# Mutating a nanobody against ribosomal protein bL21

Target, large ribosomal subunit protein bL21 from a Chloroflexota bacterium: MGYAVFATGGKQYRVSPGDVIEVDRLDAEASGSMTFADVLLVSDEDGVHVGQPTVDGASVEASVLEHVRGRKIRIFTYRASKRRRRRMGHRQELTRVRIDSISAQPA

Starting nanobody (VHH): EVQLVESGGGLVQAGGSLRLSCAASGSISDINMVGWYRQAPGKQRVVVASILFDGFLVYSNSVKGRFTISRDNAKNTVYLQMNSLKPEDTAVYYCWLIDQSLKRYWGQGTQVTVSS

Predicted structure:
Amino acid sequence: MGYAVFATGGKQYRVSPGDVIEVDRLDAEASGSMTFADVLLVSDEDGVHVGQPTVDGASVEASVLEHVRGRKIRIFTYRASKRRRRRMGHRQELTRVRIDSISAQPA
Amino acid sequence: EVQLVESGGGLVQAGGSLRLSCAASGSISDINMVGWYRQAPGKQRVVVASILFDGFLVYSNSVKGRFTISRDNAKNTVYLQMNSLKPEDTAVYYCWLIDQSLKRYWGQGTQVTVSS
Repeated sequence: MGYAVFATGGKQYRVSPGDVIEVDRLDAEASGSMTFADVLLVSDEDGVHVGQPTVDGASVEASVLEHVRGRKIRIFTYRASKRRRRRMGHRQELTRVRIDSISAQPA
Repeated sequence: EVQLVESGGGLVQAGGSLRLSCAASGSISDINMVGWYRQAPGKQRVVVASILFDGFLVYSNSVKGRFTISRDNAKNTVYLQMNSLKPEDTAVYYCWLIDQSLKRYWGQGTQVTVSS
């Protein structure tokens, strides 16, 4: 059982089958599937395969579990002279996915 | 554009040690991957060691336990500490980097020669 590194949304993730991770919000429907094709590295029992910059033919298959809001980012800006309802409380929009498999096709 | 310059290669007896350095012309704190490849005479370049975006360290099976990769982000420098060197470690060692745009950069290489 190995692992892979893939890139999505300008971020990288190191994963193994069975992992549940949160990535930046995707436009996929909940309970759908996703394929991440920008795989930068695959490590398996045969060794390490590093992409050039991506590993050709490699992909990470995942199931979309749910769309969630992440940790609140606390933004402290107060105007004592203004009595407005709170406009603060930004939440990072995330999608939870389960990694189902890592596919690699060595050249 | 990032430029990579290797140094620290040379001739060493088997069982000895060398430390390679790779100076980058730009910040290495925001990159996807950085590492070392080597190419022995008449052979293809093969991966030696890498540092992933999250700091995870990757080594080829042939160097595990003998080589240590590290970096100093303040100096934009990547190091390869090579201990217990063997004649089969003789190669040109190349620094490489993959940036946030997935563009890959190579250094010019530094020769390491291990004599028995």

The site lies mostly on target strands. On one side, Tyr3, Val5, Gln12, Tyr13 and Arg14 meet the nanobody's CDR2, with CDR1 also reaching Gln12. On the other, a hydrophobic patch of target Leu40, Leu41, Val48 and Val50 leads to a loop carrying Gln52 and Pro53.

All structures and binding effects here come from prediction, not from experiment. Each step mutates the reference, the best nanobody so far, which is initially the starting sequence. Numbering is sequential along each chain and follows no antibody scheme.

## Step 1: Lys103 to Asp

Changing Lys103 to Asp in CDR3 is predicted to be neutral. Neither side chain keeps a stable contact with the target, which probably explains why even a charge reversal matters so little. The reference is unchanged.

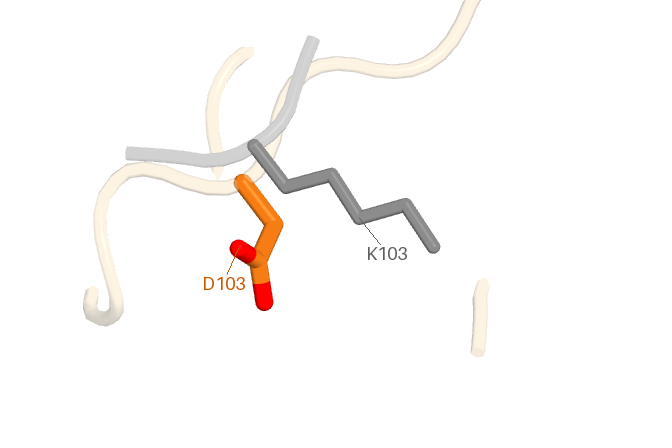
Lys103 to Asp, with the old side chain gray and the new one orange; target residues, blue in close-ups, are too distant to appear here. Only one of the repeated predictions is pictured each time, with dashes for its possible hydrogen bonds; the text counts only contacts that most of the models share.

## Step 2: Phe53 to Thr, Asp54 to Tyr, Ile98 to Tyr

With these three mutations, predicted affinity is far lower. In the reference, CDR2's Phe53 lies against target Val5, Gln12, Tyr13 and Arg14, and its neighbor Asp54 forms a salt bridge with that arginine. CDR3's Ile98 only grazes target Gly51 and Pro53. The variant cannot be placed reliably on the target. Losing a ring and a charge together is a plausible cause, but this step cannot separate the mutations, and all are dropped.

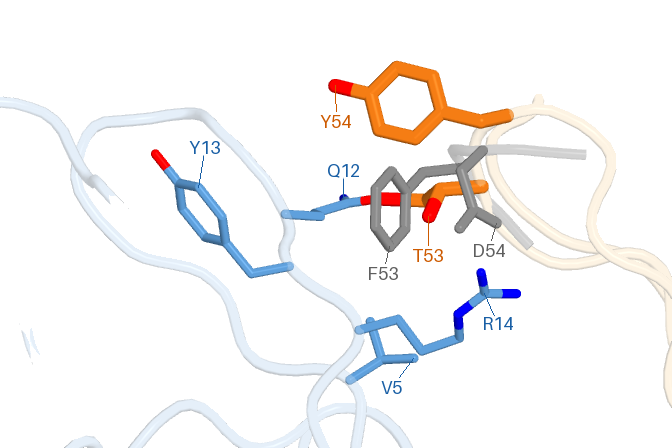
Phe53 to Thr and Asp54 to Tyr, with target Val5, Gln12, Tyr13 and Arg14.

## Step 3: Phe56 to Tyr

Tyr in place of CDR2's Phe56 leaves predicted affinity about level. Both rings rest against target Tyr3 and Arg14, so the hydroxyl seems to add little. Elsewhere, binder Trp106 picks up target Gln52, while binder Met33 loses target Leu41. Phe56 stays.

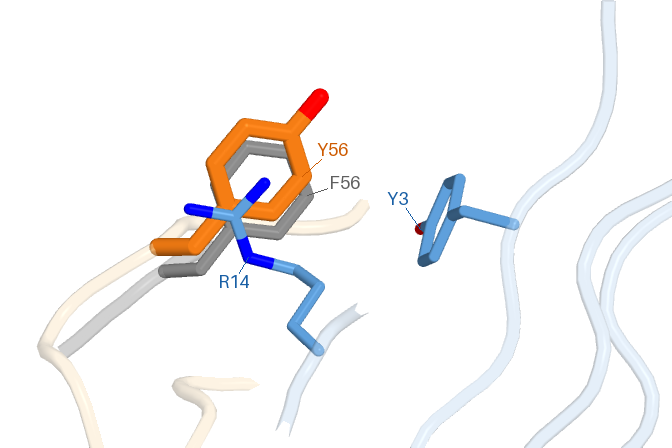
Phe56 to Tyr beside target Tyr3 and Arg14.

## Step 4: Phe56 to Asn, Val58 to Ala, Leu102 to Ala

The calculation disfavors this combination. The mutations shrink CDR2 and CDR3 side chains that cover the target: Phe56 on Tyr3 and Arg14, Val58 on Val48, and Leu102 on Leu40 and Pro53. No dependable binding mode emerges. Lost hydrophobic surface may be responsible, although each mutation's share is unknown. None is kept.

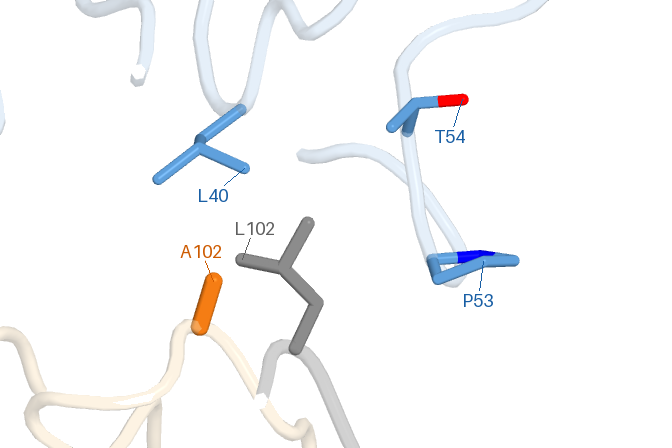
Leu102 to Ala with target Leu40, Pro53 and Thr54.

## Step 5: Phe56 to Ala

On its own, Phe56 to Ala is predicted to be deleterious, and the nanobody's placement becomes uncertain. A methyl group presumably cannot replace the broad ring face offered to target Tyr3 and Arg14. The reference stands.

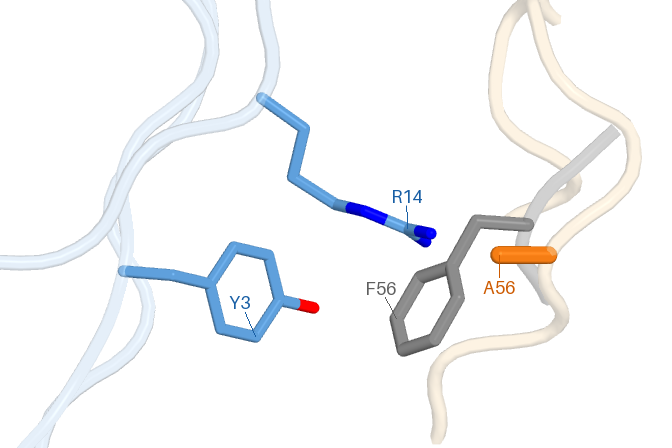
Phe56 to Ala near target Tyr3 and Arg14.

## Step 6: Phe56 to Trp

Enlarging Phe56 to Trp is neither favored nor disfavored by the calculation. The indole stays against target Arg14 but gives up target Tyr3. Aromatic rings pair well with arginine's flat, charged end, and that pairing may matter more here than the Tyr3 contact. Phe56 is retained.

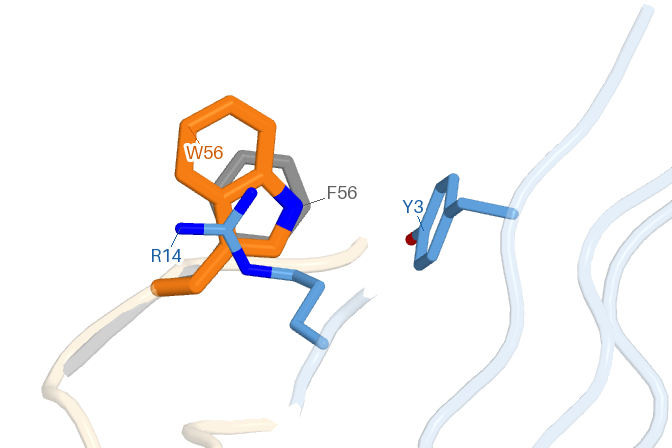
Phe56 to Trp with target Tyr3 and Arg14.

## Step 7: Asp54 to Tyr

Predicted affinity is lower when Asp54 alone becomes Tyr. The carboxylate that pairs with target Arg14 is gone, and the complex is no longer modelled with confidence. The lost charge is the likely reason, though added bulk could contribute. The penalty is smaller than in step 2, suggesting that one or both of the other mutations there also cost something. Asp54 stays.

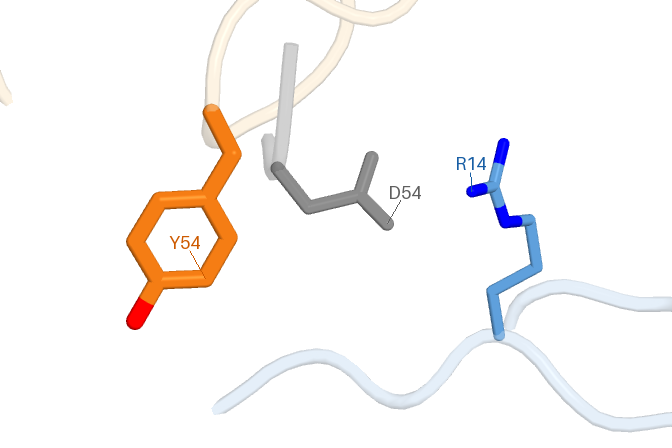
Asp54 to Tyr next to target Arg14.

## Step 8: Leu52 to Phe

Replacing Leu52 with Phe in CDR2 is disfavored by the calculation. The leucine only brushes target Val5, Arg14 and Leu41, and the variant finds no trustworthy pose. A rigid ring may crowd this spot, but the contacts do not establish the cause. The mutation is discarded.

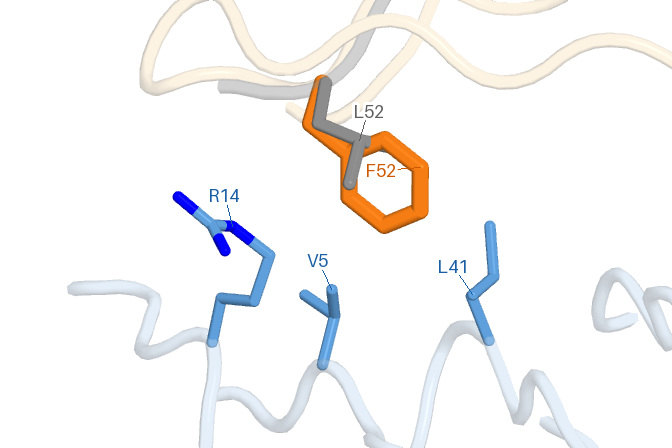
Leu52 to Phe, with the variant laid onto the earlier design's pose, near target Val5, Arg14 and Leu41.

## Step 9: Leu102 to Met

The modelled interface holds steady with Leu102 to Met. Both CDR3 side chains lean on target Leu40 and Pro53, consistent with a nonpolar surface that accepts either of these similarly sized groups. The reference keeps Leu102.

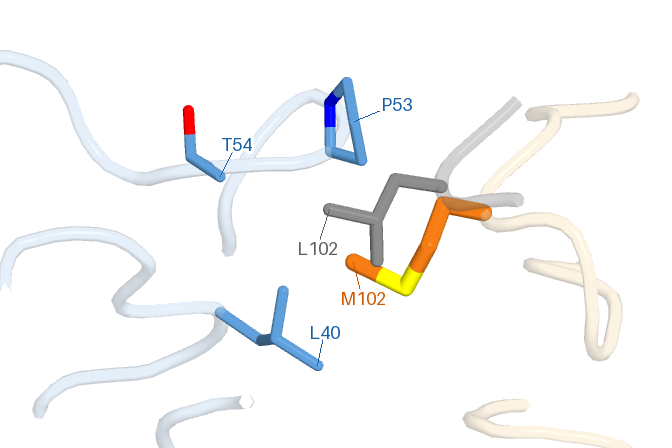
Leu102 to Met alongside target Leu40, Pro53 and Thr54.

## Step 10: Tyr59 to Leu

Tyr59 to Leu, in CDR2, is predicted to be neutral. A glancing contact with target Val48 disappears, and binder Trp106 comes against target Gln52. Position 59 appears peripheral to the interface, and the mutation is not carried forward.

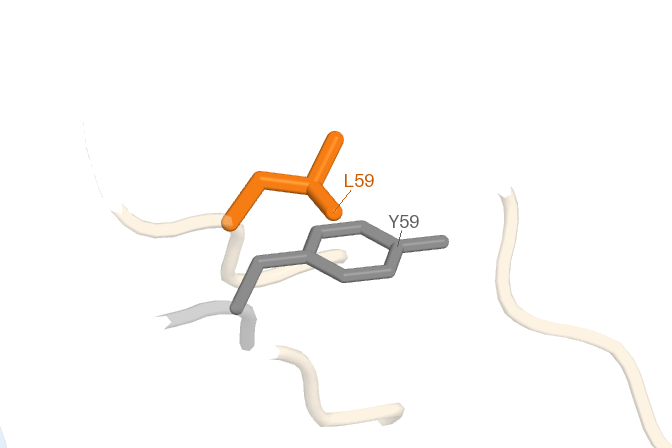
Tyr59 to Leu, with no target residue near enough to be drawn.

## Step 11: Phe56 to Thr

Mutating Phe56 to Thr lowers predicted affinity. As with Ala, the pose becomes unreliable. Short, branched Thr probably cannot cover target Arg14 as Phe, Tyr and Trp all do, which points to a need for a ring. The reference is unchanged.

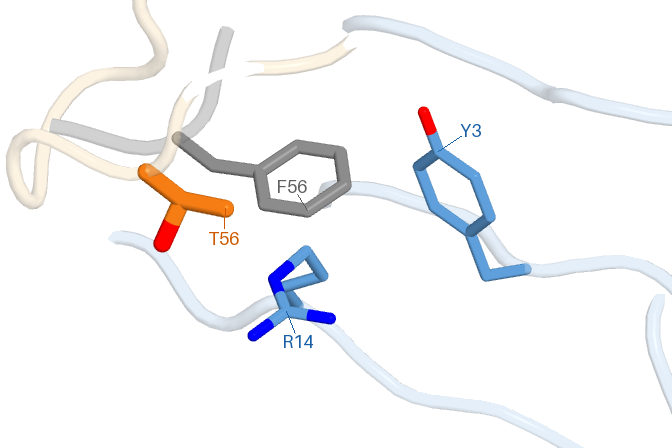
Phe56 to Thr beside target Tyr3 and Arg14.

## Step 12: Trp96 to Tyr

The calculation is indifferent to Trp96 to Tyr at the start of CDR3. Trp reaches target Val50, whereas the smaller Tyr makes no lasting target contact. That interaction therefore looks dispensable in this background, but with nothing gained, Trp96 stays.

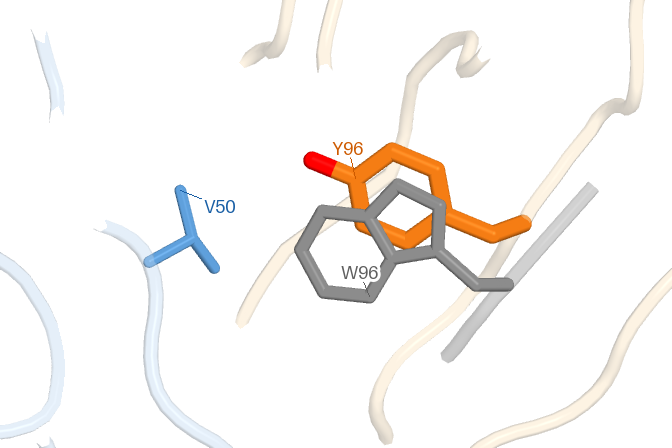
Trp96 to Tyr near target Val50.

## Step 13: Ile31 to Val, Val34 to Ile, Ile98 to Met

With these mutations together, the modelled interface improves greatly. In CDR3, Ile98 only skims target Gly51 and Pro53, while Met98 settles against Pro53. Its longer, flexible side chain may reach the nonpolar proline ring more easily. CDR1 positions 31 and 34 have no persistent target contact before or after, though they could alter the loop's shape; between them, Asn32 loses its hydrogen bond to target Gln12. Met98 offers the most visible explanation, but no variant isolates it. All three mutations enter the new reference.

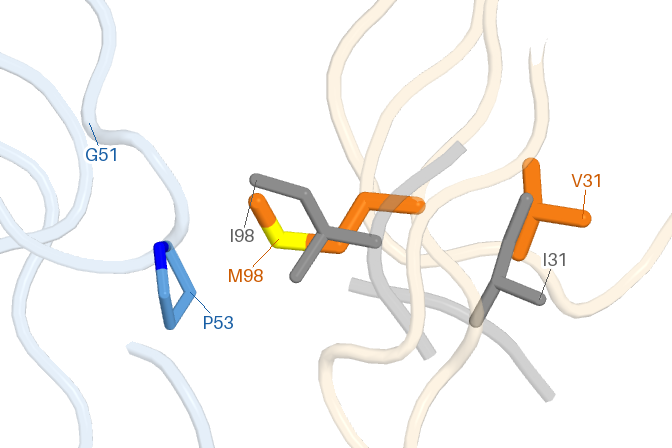
Ile98 to Met and Ile31 to Val, with target Gly51 and Pro53.

## Step 14: Gln100 to Arg

Gln100 to Arg in CDR3 is predicted to be beneficial. In the current reference, Gln100 hydrogen-bonds to target Gln12. Arg keeps such a bond and adds one through its own backbone, although binder Leu102 slips off target Pro53. The gain may reflect better seating of the loop against Gln12, since no salt bridge appears for the new charge. This variant becomes the reference.

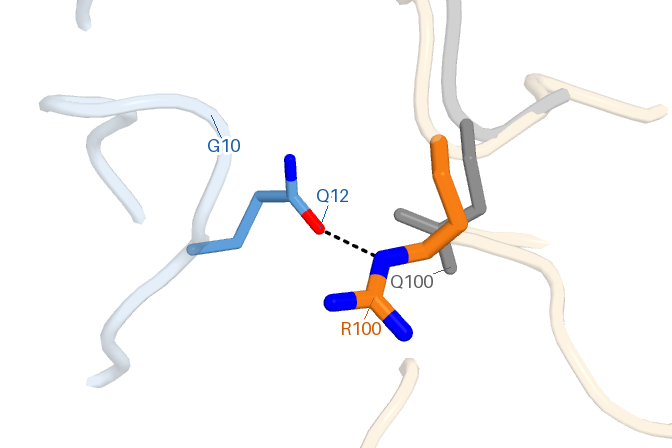
Gln100 to Arg with target Gly10 and Gln12.

## Step 15: Phe56 to Gln, Arg100 to Ile, Arg104 to Phe

The modelled interface deteriorates sharply under this set of mutations. Binder Gln56 still meets target Arg14, but has no ring and misses Tyr3. Binder Ile100 loses the hydrogen bonds to target Gln12. In the reference, CDR3's Arg104 bonds to both the backbone and side chain of target Gln52 and lies along Gln52 and Pro53; Phe offers only packing, against target Val50 and Gln52.

Binder Asn32 regains its bond to target Gln12 and binder Val58 reaches target Tyr3, without making up the difference. Lost polar bonds and the missing ring may both contribute. The set is dropped.

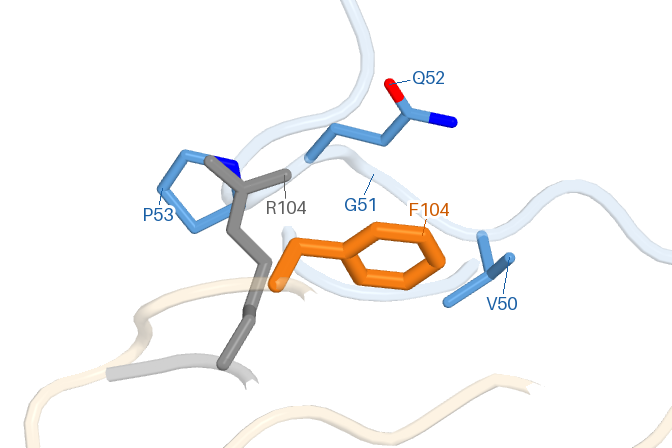
Arg104 to Phe with target Val50, Gly51, Gln52 and Pro53.

## Step 16: Asn32 to Thr

Predicted affinity is higher with Asn32 to Thr in CDR1. The reference's Asn touches target Gln12 without bonding to it, whereas Thr both touches it and forms a hydrogen bond. The compact, hydroxyl-bearing side chain seems better placed for the glutamine's amide. Binder Met33 loses target Leu40, apparently an affordable cost. Thr32 joins the reference.

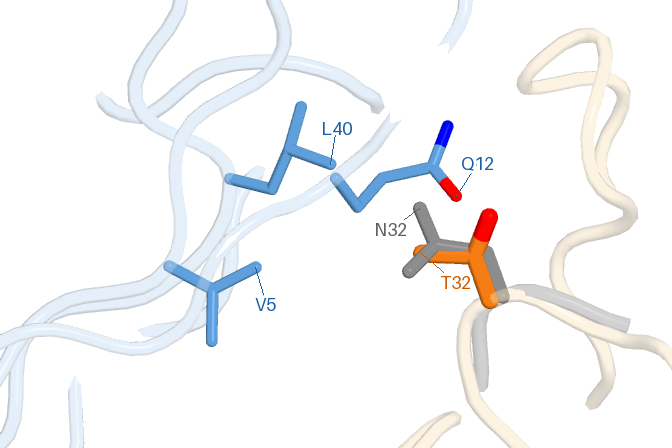
Asn32 to Thr among target Val5, Gln12 and Leu40.

## Step 17: Arg104 to Ser

Shortening Arg104 to Ser leaves predicted affinity essentially unchanged. Ser still hydrogen-bonds to target Gln52, but gives up the bond to its backbone and the packing against Gln52 and Pro53. Meanwhile, binder Met33 gains target Leu40 and Val50. A small polar group may suffice here, or the Met33 contacts may compensate. Arg104 is retained.

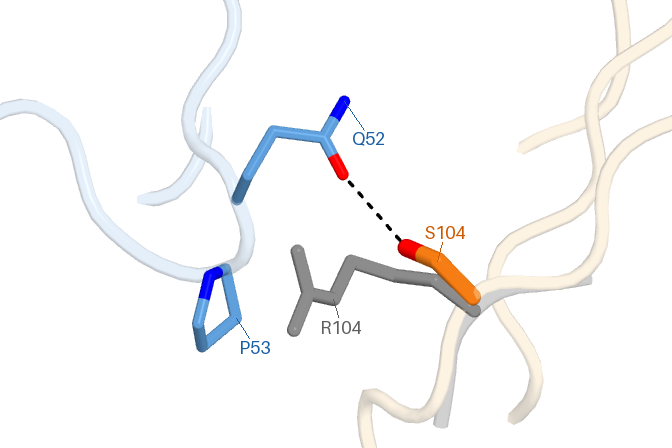
Arg104 to Ser beside target Gln52 and Pro53.

## The final design

The best design overall is the reference from step 16, with far higher predicted affinity than the start. It carries Ile31 to Val, Asn32 to Thr, Val34 to Ile, Ile98 to Met and Gln100 to Arg, and its interface is modelled with confidence.

Final sequence: EVQLVESGGGLVQAGGSLRLSCAASGSISDVTMIGWYRQAPGKQRVVVASILFDGFLVYSNSVKGRFTISRDNAKNTVYLQMNSLKPEDTAVYYCWLMDRSLKRYWGQGTQVTVSS

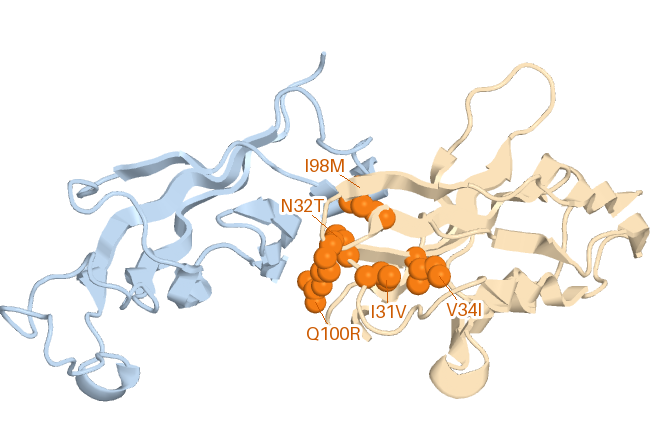
The whole final complex, with the target pale blue, the binder pale orange and side chains that differ from the start as orange spheres.

## What this target wants from a binder

Around target Arg14, the predictions favor an acidic side chain at binder position 54 and an aromatic one at 56, where Phe, Tyr and Trp serve about equally. Binder Phe53 spreads over the adjoining strand surface, although it is never mutated alone. Target Gln12 is best served by hydrogen-bonding partners, with binder Thr32 and Arg100 each raising predicted affinity.

Binder Met33, Val47, Val58, Trp96 and Leu102 cover the hydrophobic patch, and conservative swaps at 96 and 102 are tolerated. Binder Met98, favored in company with Val31 and Ile34, extends this nonpolar cover to target Pro53. Target Gln52 takes hydrogen bonds from framework Tyr37 and binder position 104, where Arg and Ser are comparable.

The predictions argue against small residues at binder position 56, Tyr in place of Asp54, Phe at 52, and combinations that strip rings, nonpolar cover or hydrogen bonds from several positions at once. The peripheral mutations tried at 59 and 103 bring no predicted gain.